# Fitting a minibinder to an ArnR1-like winged helix domain

The binder covers a surface made of helices, a loop and adjoining strands, where aromatic side chains lie among lysines and arginines. This surface belongs to the target, an ArnR1-like winged helix-turn-helix domain-containing protein. The binder is a 73-residue minibinder with four helices.

Target sequence: MKTINHLLYGTHPKTNKIKDRTMRIVKFLKENGGKLDANELEEKIGVSRIERPSMFYKPLAALKEWDLVQSHKKVEFDANGKRRFKTTYELTTEMFFHHIQKTLLEKCKTELEMI

Starting binder: DEARLEALVRRLVRRAARPGDSINEATEAVLDLAAREAEDADIFATPEGVERFIRIVRRLARRYLRLARRERQ

The two are predicted to dock like this:
Amino acid sequence: MKTINHLLYGTHPKTNKIKDRTMRIVKFLKENGGKLDANELEEKIGVSRIERPSMFYKPLAALKEWDLVQSHKKVEFDANGKRRFKTTYELTTEMFFHHIQKTLLEKCKTELEMI
Amino acid sequence: DEARLEALVRRLVRRAARPGDSINEATEAVLDLAAREAEDADIFATPEGVERFIRIVRRLARRYLRLARRERQ
């Protein structure tokens, strides 16, 4: 899974741990029908988003930036019947492919025109 | 809608950020944490609800950015 990680983070060795965690997130989403809420994902990753928040949010932000993952707010009811929001994450591989096709191609064309 | 909410949170995160901070990381964190902390899903039903949400976002943004800087050190 080198190519996706190189798009997200580049090739520096310092990013190897986040690269691995990022691919684990993608794998967990894929294994679970393409969707997990933030609590389920936190449990599967094994990292508290309260105690180690950057380990949880940095890879998700990178995945969102590239349109490989989308986040959504979903309404749920707590034990008292009150409406609460929860975050769900969705694997959006077709949006990722579209992002690559359109954005990279357009950028390359623009850069070549500016030479 | 969700795009306007994210834009608001991103703006508030950017105001609290320092050079070297990741705006995208902090925006995602605050979106998730603020949504969980809001006690009523109709936060935009009243001006008071919106003001309360903005206070939550500001507090979470400052806290998150401080923790993220410490984690990098």

Each trial makes one replacement in the template, meaning the best design so far, and is judged against it. All structures, and all gains, losses and ties, are computed rather than measured. Residues belong to the binder unless marked as the target's.

## The target's loop and the binder's long face

**Problem 1.** L67, on helix 4, has no lasting contact with the target. Make a call on L to R at position 67: keep, cut or indifferent?

**Solution.** Keep; predicted binding improves, and R67 enters the template. It hydrogen-bonds to the backbone of target I50 and E51 and rests against target P53, although E71 stops packing against target S54. Arginine probably helps by reaching backbone carbonyls with donors that leucine lacks.

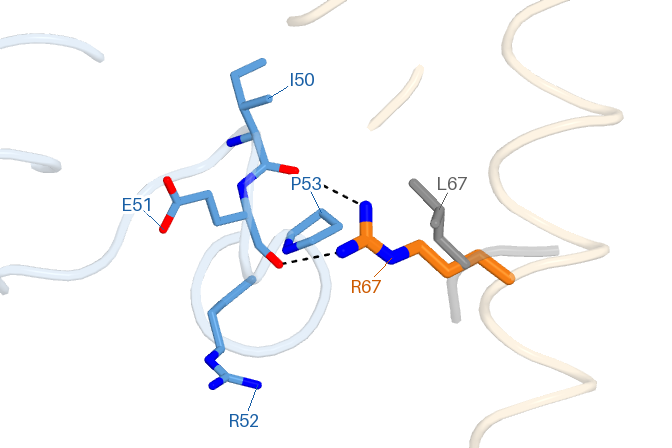
L to R at position 67, with the old side chain gray, the new one orange, and target I50, E51, R52 and P53 blue. In every panel, a dashed line is a polar contact in that particular model; the discussion ignores those that don't recur across predictions.

**Problem 2.** D32, on helix 2, forms a salt bridge with target R49 and hydrogen bonds with target Y57 and T87. Would D to E at position 32 be a step backward?

**Solution.** Yes, predicted binding worsens sharply. Glutamate keeps the bonds to target R49 and Y57 and touches target A38, but loses the hydrogen bond to target T87. A41 and D42 also lose their bonds to target R83. The extra methylene may strain a closely fitted network.

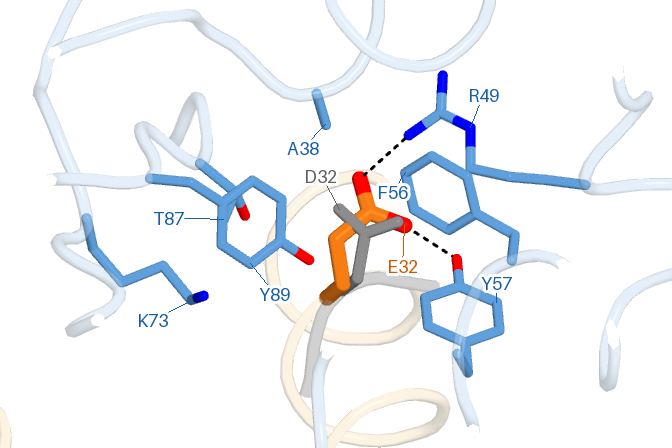
D to E at position 32, with target A38, R49, Y57 and T87.

**Problem 3.** L31, on helix 2, only grazes target K64 and K73. Categorise L to F at position 31: affinity-enhancing, affinity-reducing or affinity-neutral?

**Solution.** Affinity-neutral in the model, so L31 stays. The ring settles against target K73, but this extra packing apparently adds little.

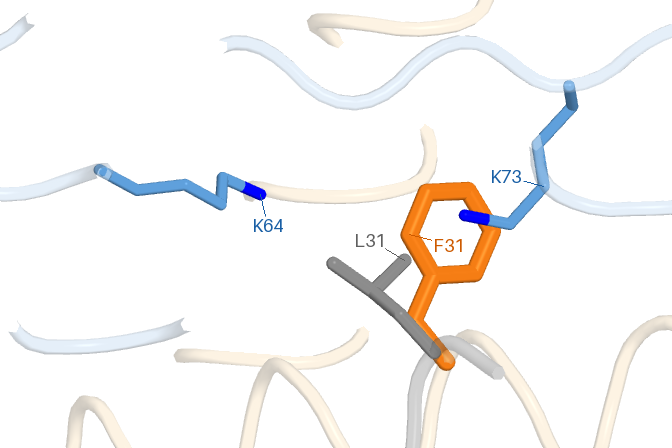
L to F at position 31, with target K64 and K73.

## Along the target's strands

**Problem 4.** E2, on helix 1, lies against target H72 and hydrogen-bonds to it and to the backbone of target K73. What does E to F at position 2 do to the strength of the complex?

**Solution.** It is predicted to weaken it. Phenylalanine meets target K73, K74 and F85, but its ring cannot supply the lost hydrogen bonds, which seem to be worth more.

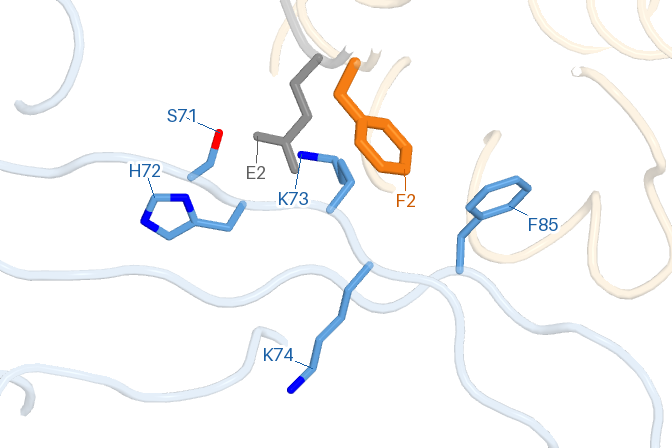
E to F at position 2, with target H72, K73, K74 and F85.

**Problem 5.** E39, in the loop after helix 2, leans on target R84. What is the call on E to Y at position 39: keep, cut or indifferent?

**Solution.** Indifferent; computed binding is flat, and E39 stays. Tyrosine leans on the same arginine, apparently an adequate stand-in, though A41 loses touch with target V75.

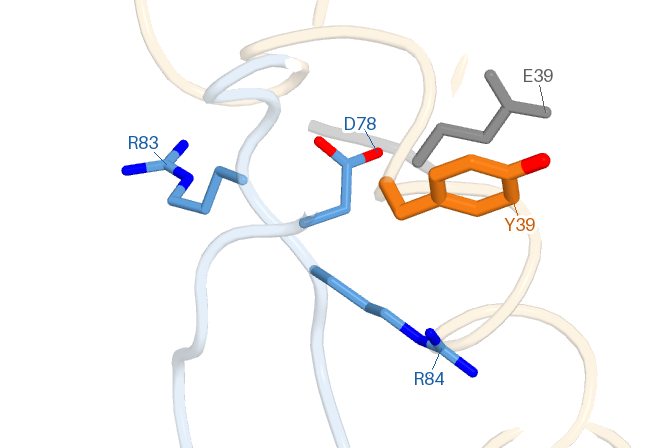
E to Y at position 39, with target D78, R83 and R84.

**Problem 6.** F44, on helix 3, sits against target F85. Would F to M at position 44 set the binder back?

**Solution.** No, the prediction is more like standing still, and F44 stays. Methionine makes no consistent target contact, while E28 gains a hydrogen bond to target S71. The aromatic pairing appears dispensable.

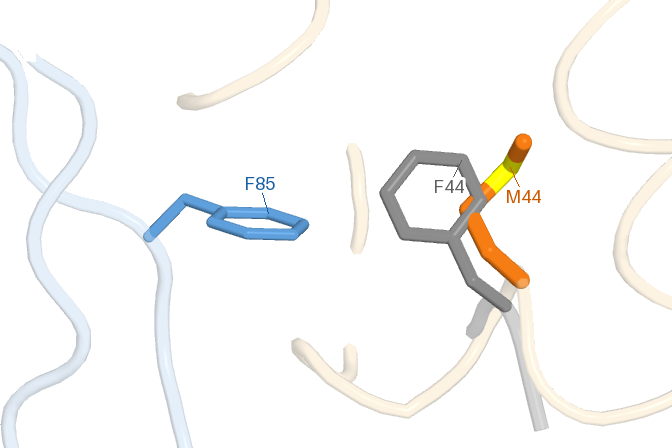
F to M at position 44, with target F85.

## Helix 2 and the loop beyond it

**Problem 7.** A29, on helix 2, rests against target Y57. Is A to Q at position 29 affinity-enhancing, affinity-reducing or affinity-neutral?

**Solution.** Strongly affinity-reducing, as modelled. Glutamine still touches target Y57, and E28 now does too. A likely explanation is that the longer, polar side chain has too little room beside the ring.

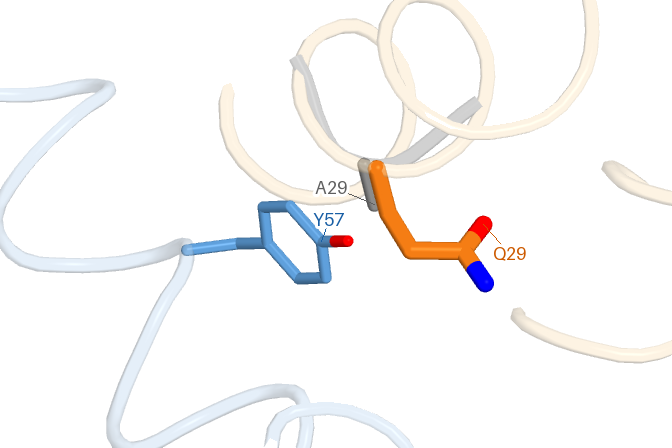
A to Q at position 29, with target Y57.

**Problem 8.** E25, on helix 2, hydrogen-bonds to target S54 and lies along target Y57 and K58. How does E to I at position 25 affect the strength of the complex?

**Solution.** It greatly weakens the modelled complex. Isoleucine contacts target Y57, K58 and A61, but the hydrogen bond goes, as does the salt bridge from E6 to target K64. A site flanked by serine and lysine probably suits a carboxylate better than a hydrocarbon.

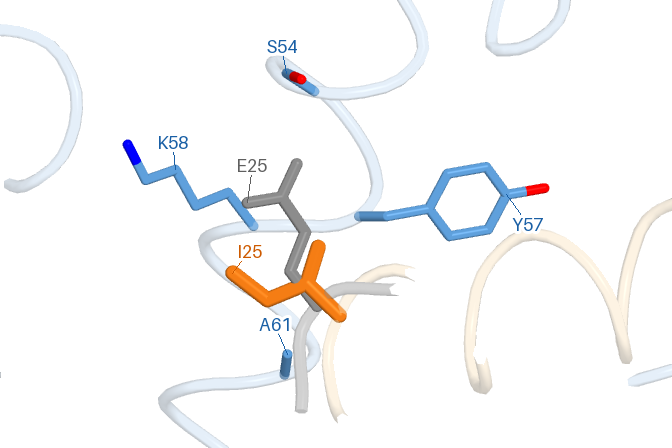
E to I at position 25, with target S54, Y57, K58 and A61.

**Problem 9.** The methyl group of A29 meets target Y57. Keep, cut or indifferent: what is the call on A to K at position 29?

**Solution.** Cut; predicted binding is far worse. Lysine touches target P53 and Y57, but A41 and D42 lose their bonds to target R83, and A41 leaves target V75. Accommodating a long side chain here may disturb distant contacts.

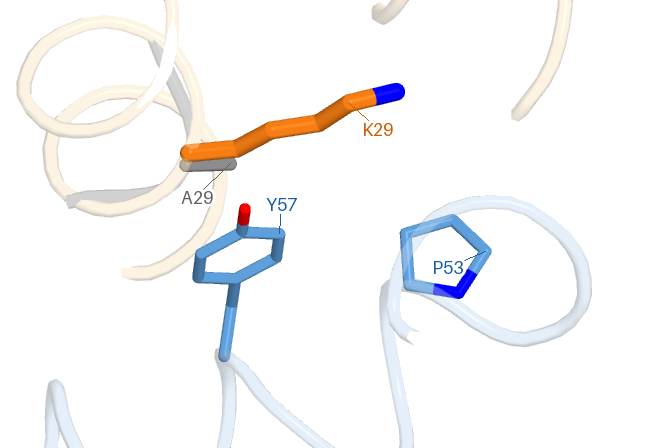
A to K at position 29, with target P53 and Y57.

**Problem 10.** In the loop, E39 lies against target R84. Would E to L at position 39 be a step backward?

**Solution.** No, computed binding holds level, and the template is unchanged. Leucine merely brushes target R83, R84 and F85, suggesting that the packing of E39 contributes little in this template.

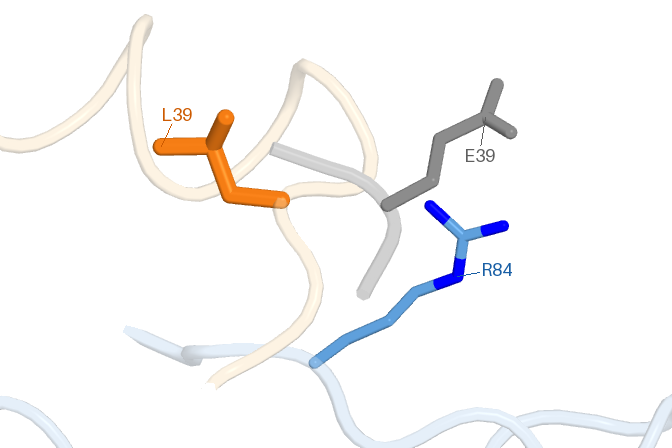
E to L at position 39, with target R84.

**Problem 11.** A35, on helix 2, touches target K73. Does A to L at position 35 enhance affinity, reduce it or leave it alone?

**Solution.** It enhances predicted affinity, and L35 joins the template. Leucine contacts both target K73 and F85, while E2 and L31 also close onto that lysine. The larger nonpolar group plausibly fills space between the lysine's hydrocarbon stem and the aromatic ring.

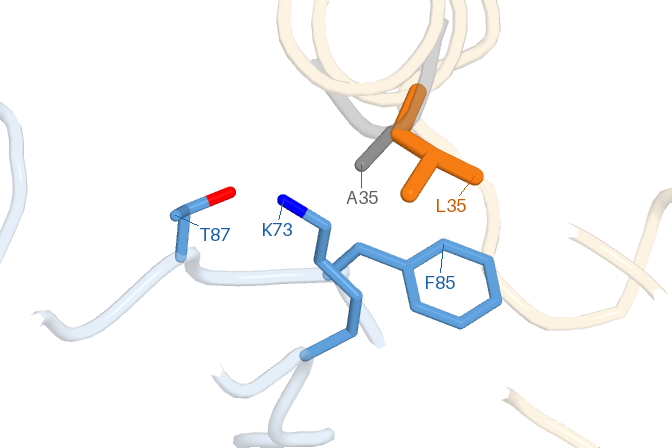
A to L at position 35, with target K73, F85 and T87.

**Problem 12.** A29 still faces and touches target Y57. What does A to F at position 29 do to the strength of the complex?

**Solution.** It weakens it severely in the prediction. The ring meets target P53 and Y57, but the binder shifts, and E2 slides from target H72 and K73 to target K74 and V75. With polar, charged and aromatic replacements all costly, size is the likely common cause.

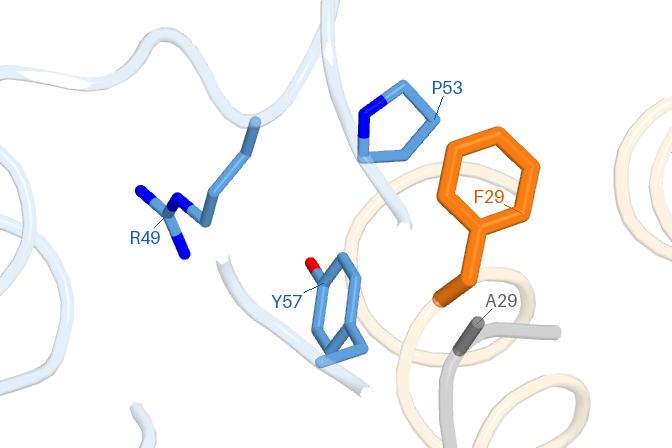
A to F at position 29, with target R49, P53 and Y57.

## Around target K73 and F85

**Problem 13.** E2 contacts target H72 and K73 and hydrogen-bonds to the latter's backbone. Make a call on E to R at position 2: keep, cut or indifferent?

**Solution.** Cut; binding is expected to worsen. Arginine retains only the packing against target K73, and target S54 trades a hydrogen bond with E25 for one with E71. Like phenylalanine, arginine gives up the backbone bond, which points to a need for an acceptor here.

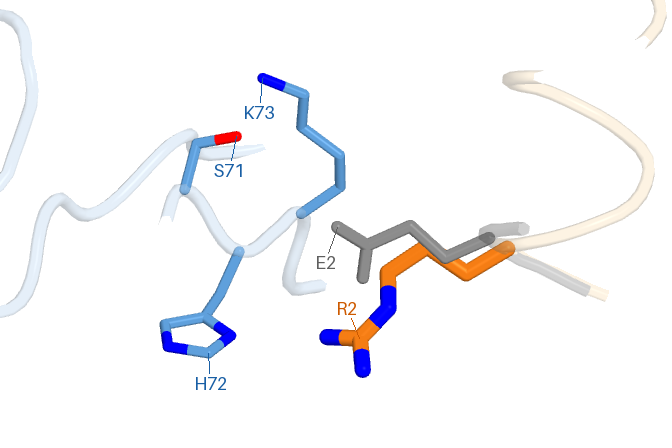
E to R at position 2, with target S71, H72 and K73.

**Problem 14.** L31 now rests on target K73. Would L to K at position 31 lose ground?

**Solution.** No, predicted binding stands still, and L31 stays. Lysine hydrogen-bonds to target S71, as does E28, but brings its positive charge near target K64. These effects may cancel.

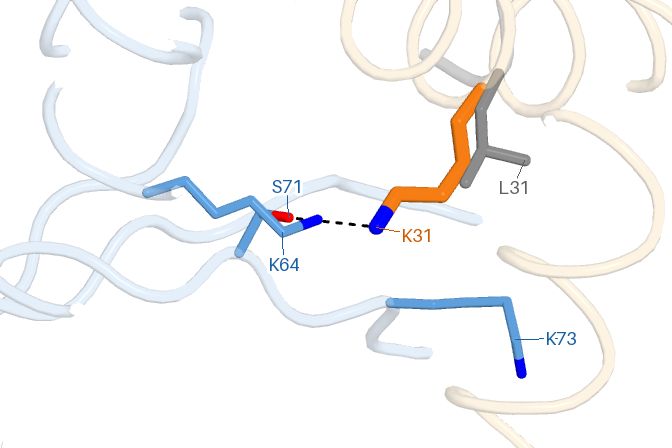
L to K at position 31, with target K64, S71 and K73.

**Problem 15.** In the template carrying L35, E39 both touches target R84 and forms a salt bridge with it. How does E to L at position 39 classify here: affinity-enhancing, affinity-reducing or affinity-neutral?

**Solution.** Affinity-reducing, by computation. Leucine contacts target F85 instead, L33 leaves target Y57, and A41 loses its contact with target V75 and its backbone bond to target R83. The same replacement is neutral in trial 10, perhaps because that template has no salt bridge here to lose.

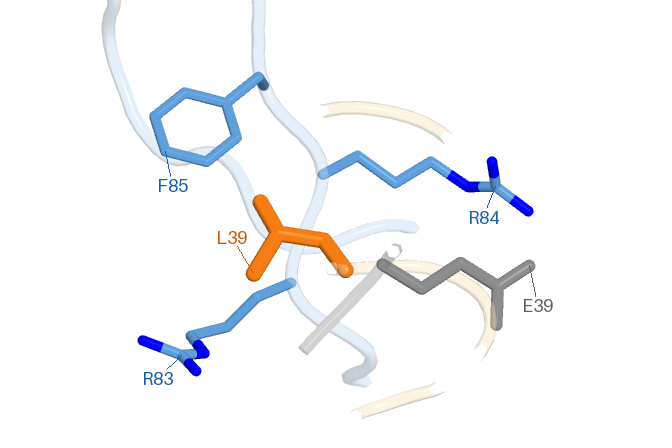
E to L at position 39, with target R83, R84 and F85 and the old binder laid onto the new pose.

**Problem 16.** L35 lies against target K73 and F85. What happens to the strength of the complex with L to N at position 35?

**Solution.** Its predicted strength falls steeply. Asparagine reaches the same partners, but L33, E39 and A41 lose their packing against target Y57, R84 and V75, respectively. Since the two side chains are roughly alike in shape, nonpolar character seems to be what matters.

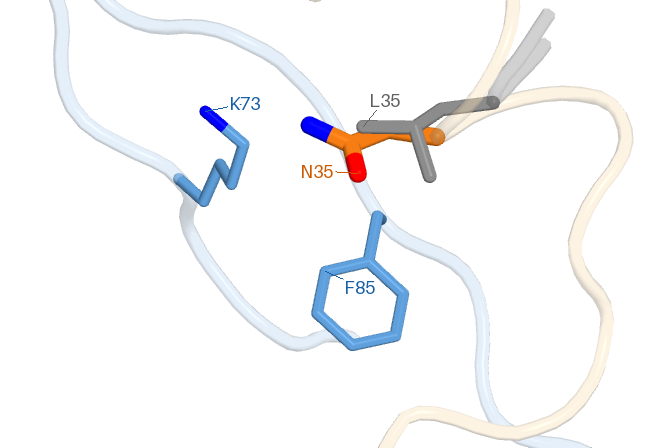
L to N at position 35, with target K73 and F85.

## Target Y57 and the neighbouring loop

**Problem 17.** A29 sits against target Y57. What is the call on A to G at position 29: keep, cut or indifferent?

**Solution.** Keep; modelled binding improves, and G29 enters the template. Glycine hardly contacts the tyrosine, but E25, E28 and Y64 gain packing against target S54, K64 and Y57, respectively. Although glycine usually destabilises a helix, removing the methyl may let the surrounding residues settle closer, consistent with the cost of every larger side chain tried.

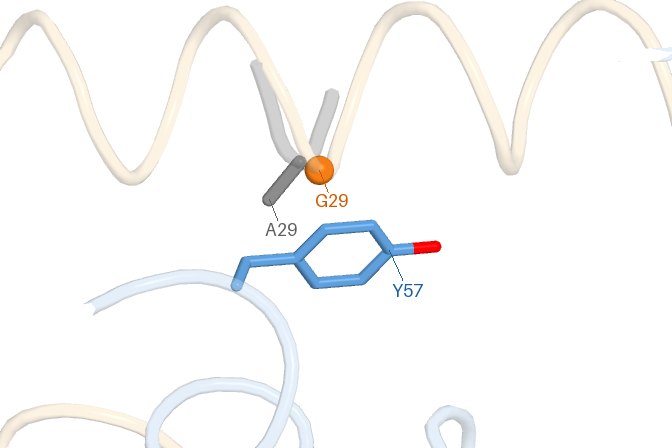
A to G at position 29, with target Y57.

**Problem 18.** D32 pairs with the charge of target R49 and hydrogen-bonds to target Y57 and T87. Would D to N at position 32 be a step backward?

**Solution.** Yes, predicted binding worsens. Asparagine still touches target Y57 and bonds to target T87, but loses the salt bridge and the hydrogen bond to the tyrosine. Together with trial 2, this suggests that both charge and length matter.

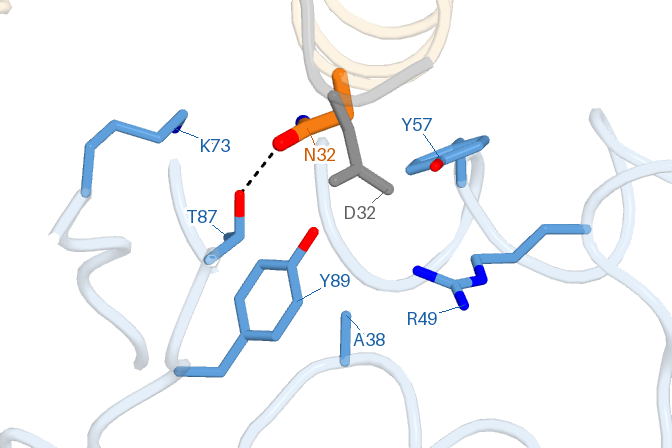
D to N at position 32, with target R49, Y57 and T87.

**Problem 19.** E71, on helix 4, lies along target R52, P53 and S54, forming a salt bridge with the arginine and hydrogen bonds to the backbone of target S54 and M55. Is E to S at position 71 affinity-enhancing, affinity-reducing or affinity-neutral?

**Solution.** Affinity-neutral in the prediction, so E71 stays. Serine holds none of these interactions, and the contacts do not explain why losing them costs so little.

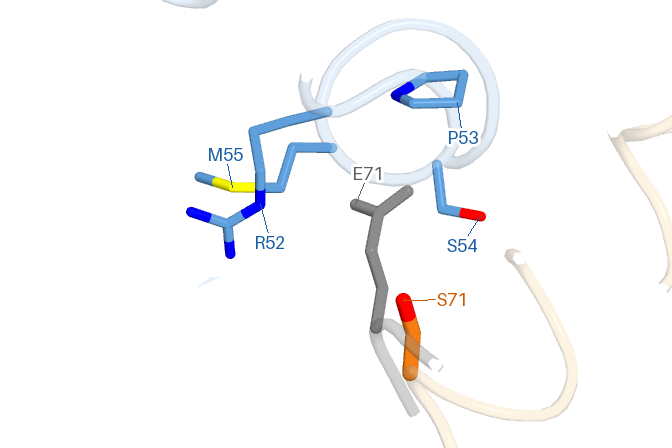
E to S at position 71, with target R52, P53, S54 and M55.

## The whole interface

The best design carries three replacements: L to R at position 67, A to L at position 35 and A to G at position 29. It is predicted to bind far better than the starting binder, and its interface is modelled with confidence.

Final binder: DEARLEALVRRLVRRAARPGDSINEATEGVLDLALREAEDADIFATPEGVERFIRIVRRLARRYLRRARRERQ

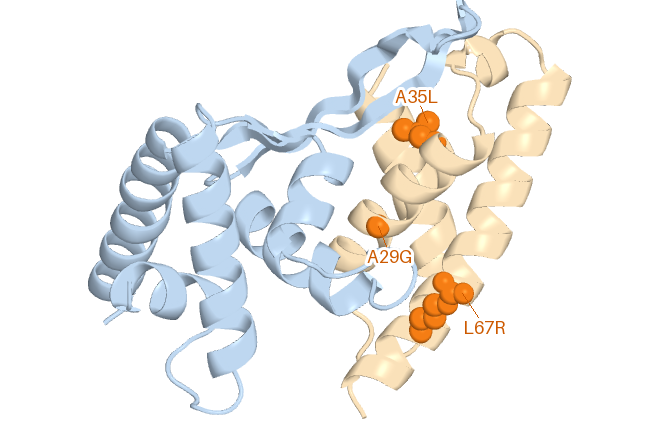
The final complex, with the target pale blue, the binder pale orange and the side chains that differ from the start as orange spheres.

The predictions favor an interface carried by helix 2. Opposite target Y57, position 29 does best as glycine, and side chains larger than alanine are to be avoided. Position 32 favors aspartate, short and charged, for target R49, Y57 and T87. Position 35 favors nonpolar leucine against target K73 and F85, while position 25 favors glutamate over a branched hydrocarbon beside target S54 and K58.

Beyond that helix, the predictions favor side chains that bond to the target's backbone at two places: glutamate at position 2 and arginine at position 67. Glutamate at position 39 appears worth keeping when it forms a salt bridge with target R84. Positions 31, 44 and 71 tolerate the replacements tried, without predicted gain. The largest predicted penalties come from crowding position 29, lengthening the acid at 32, making 25 hydrophobic and making 35 polar.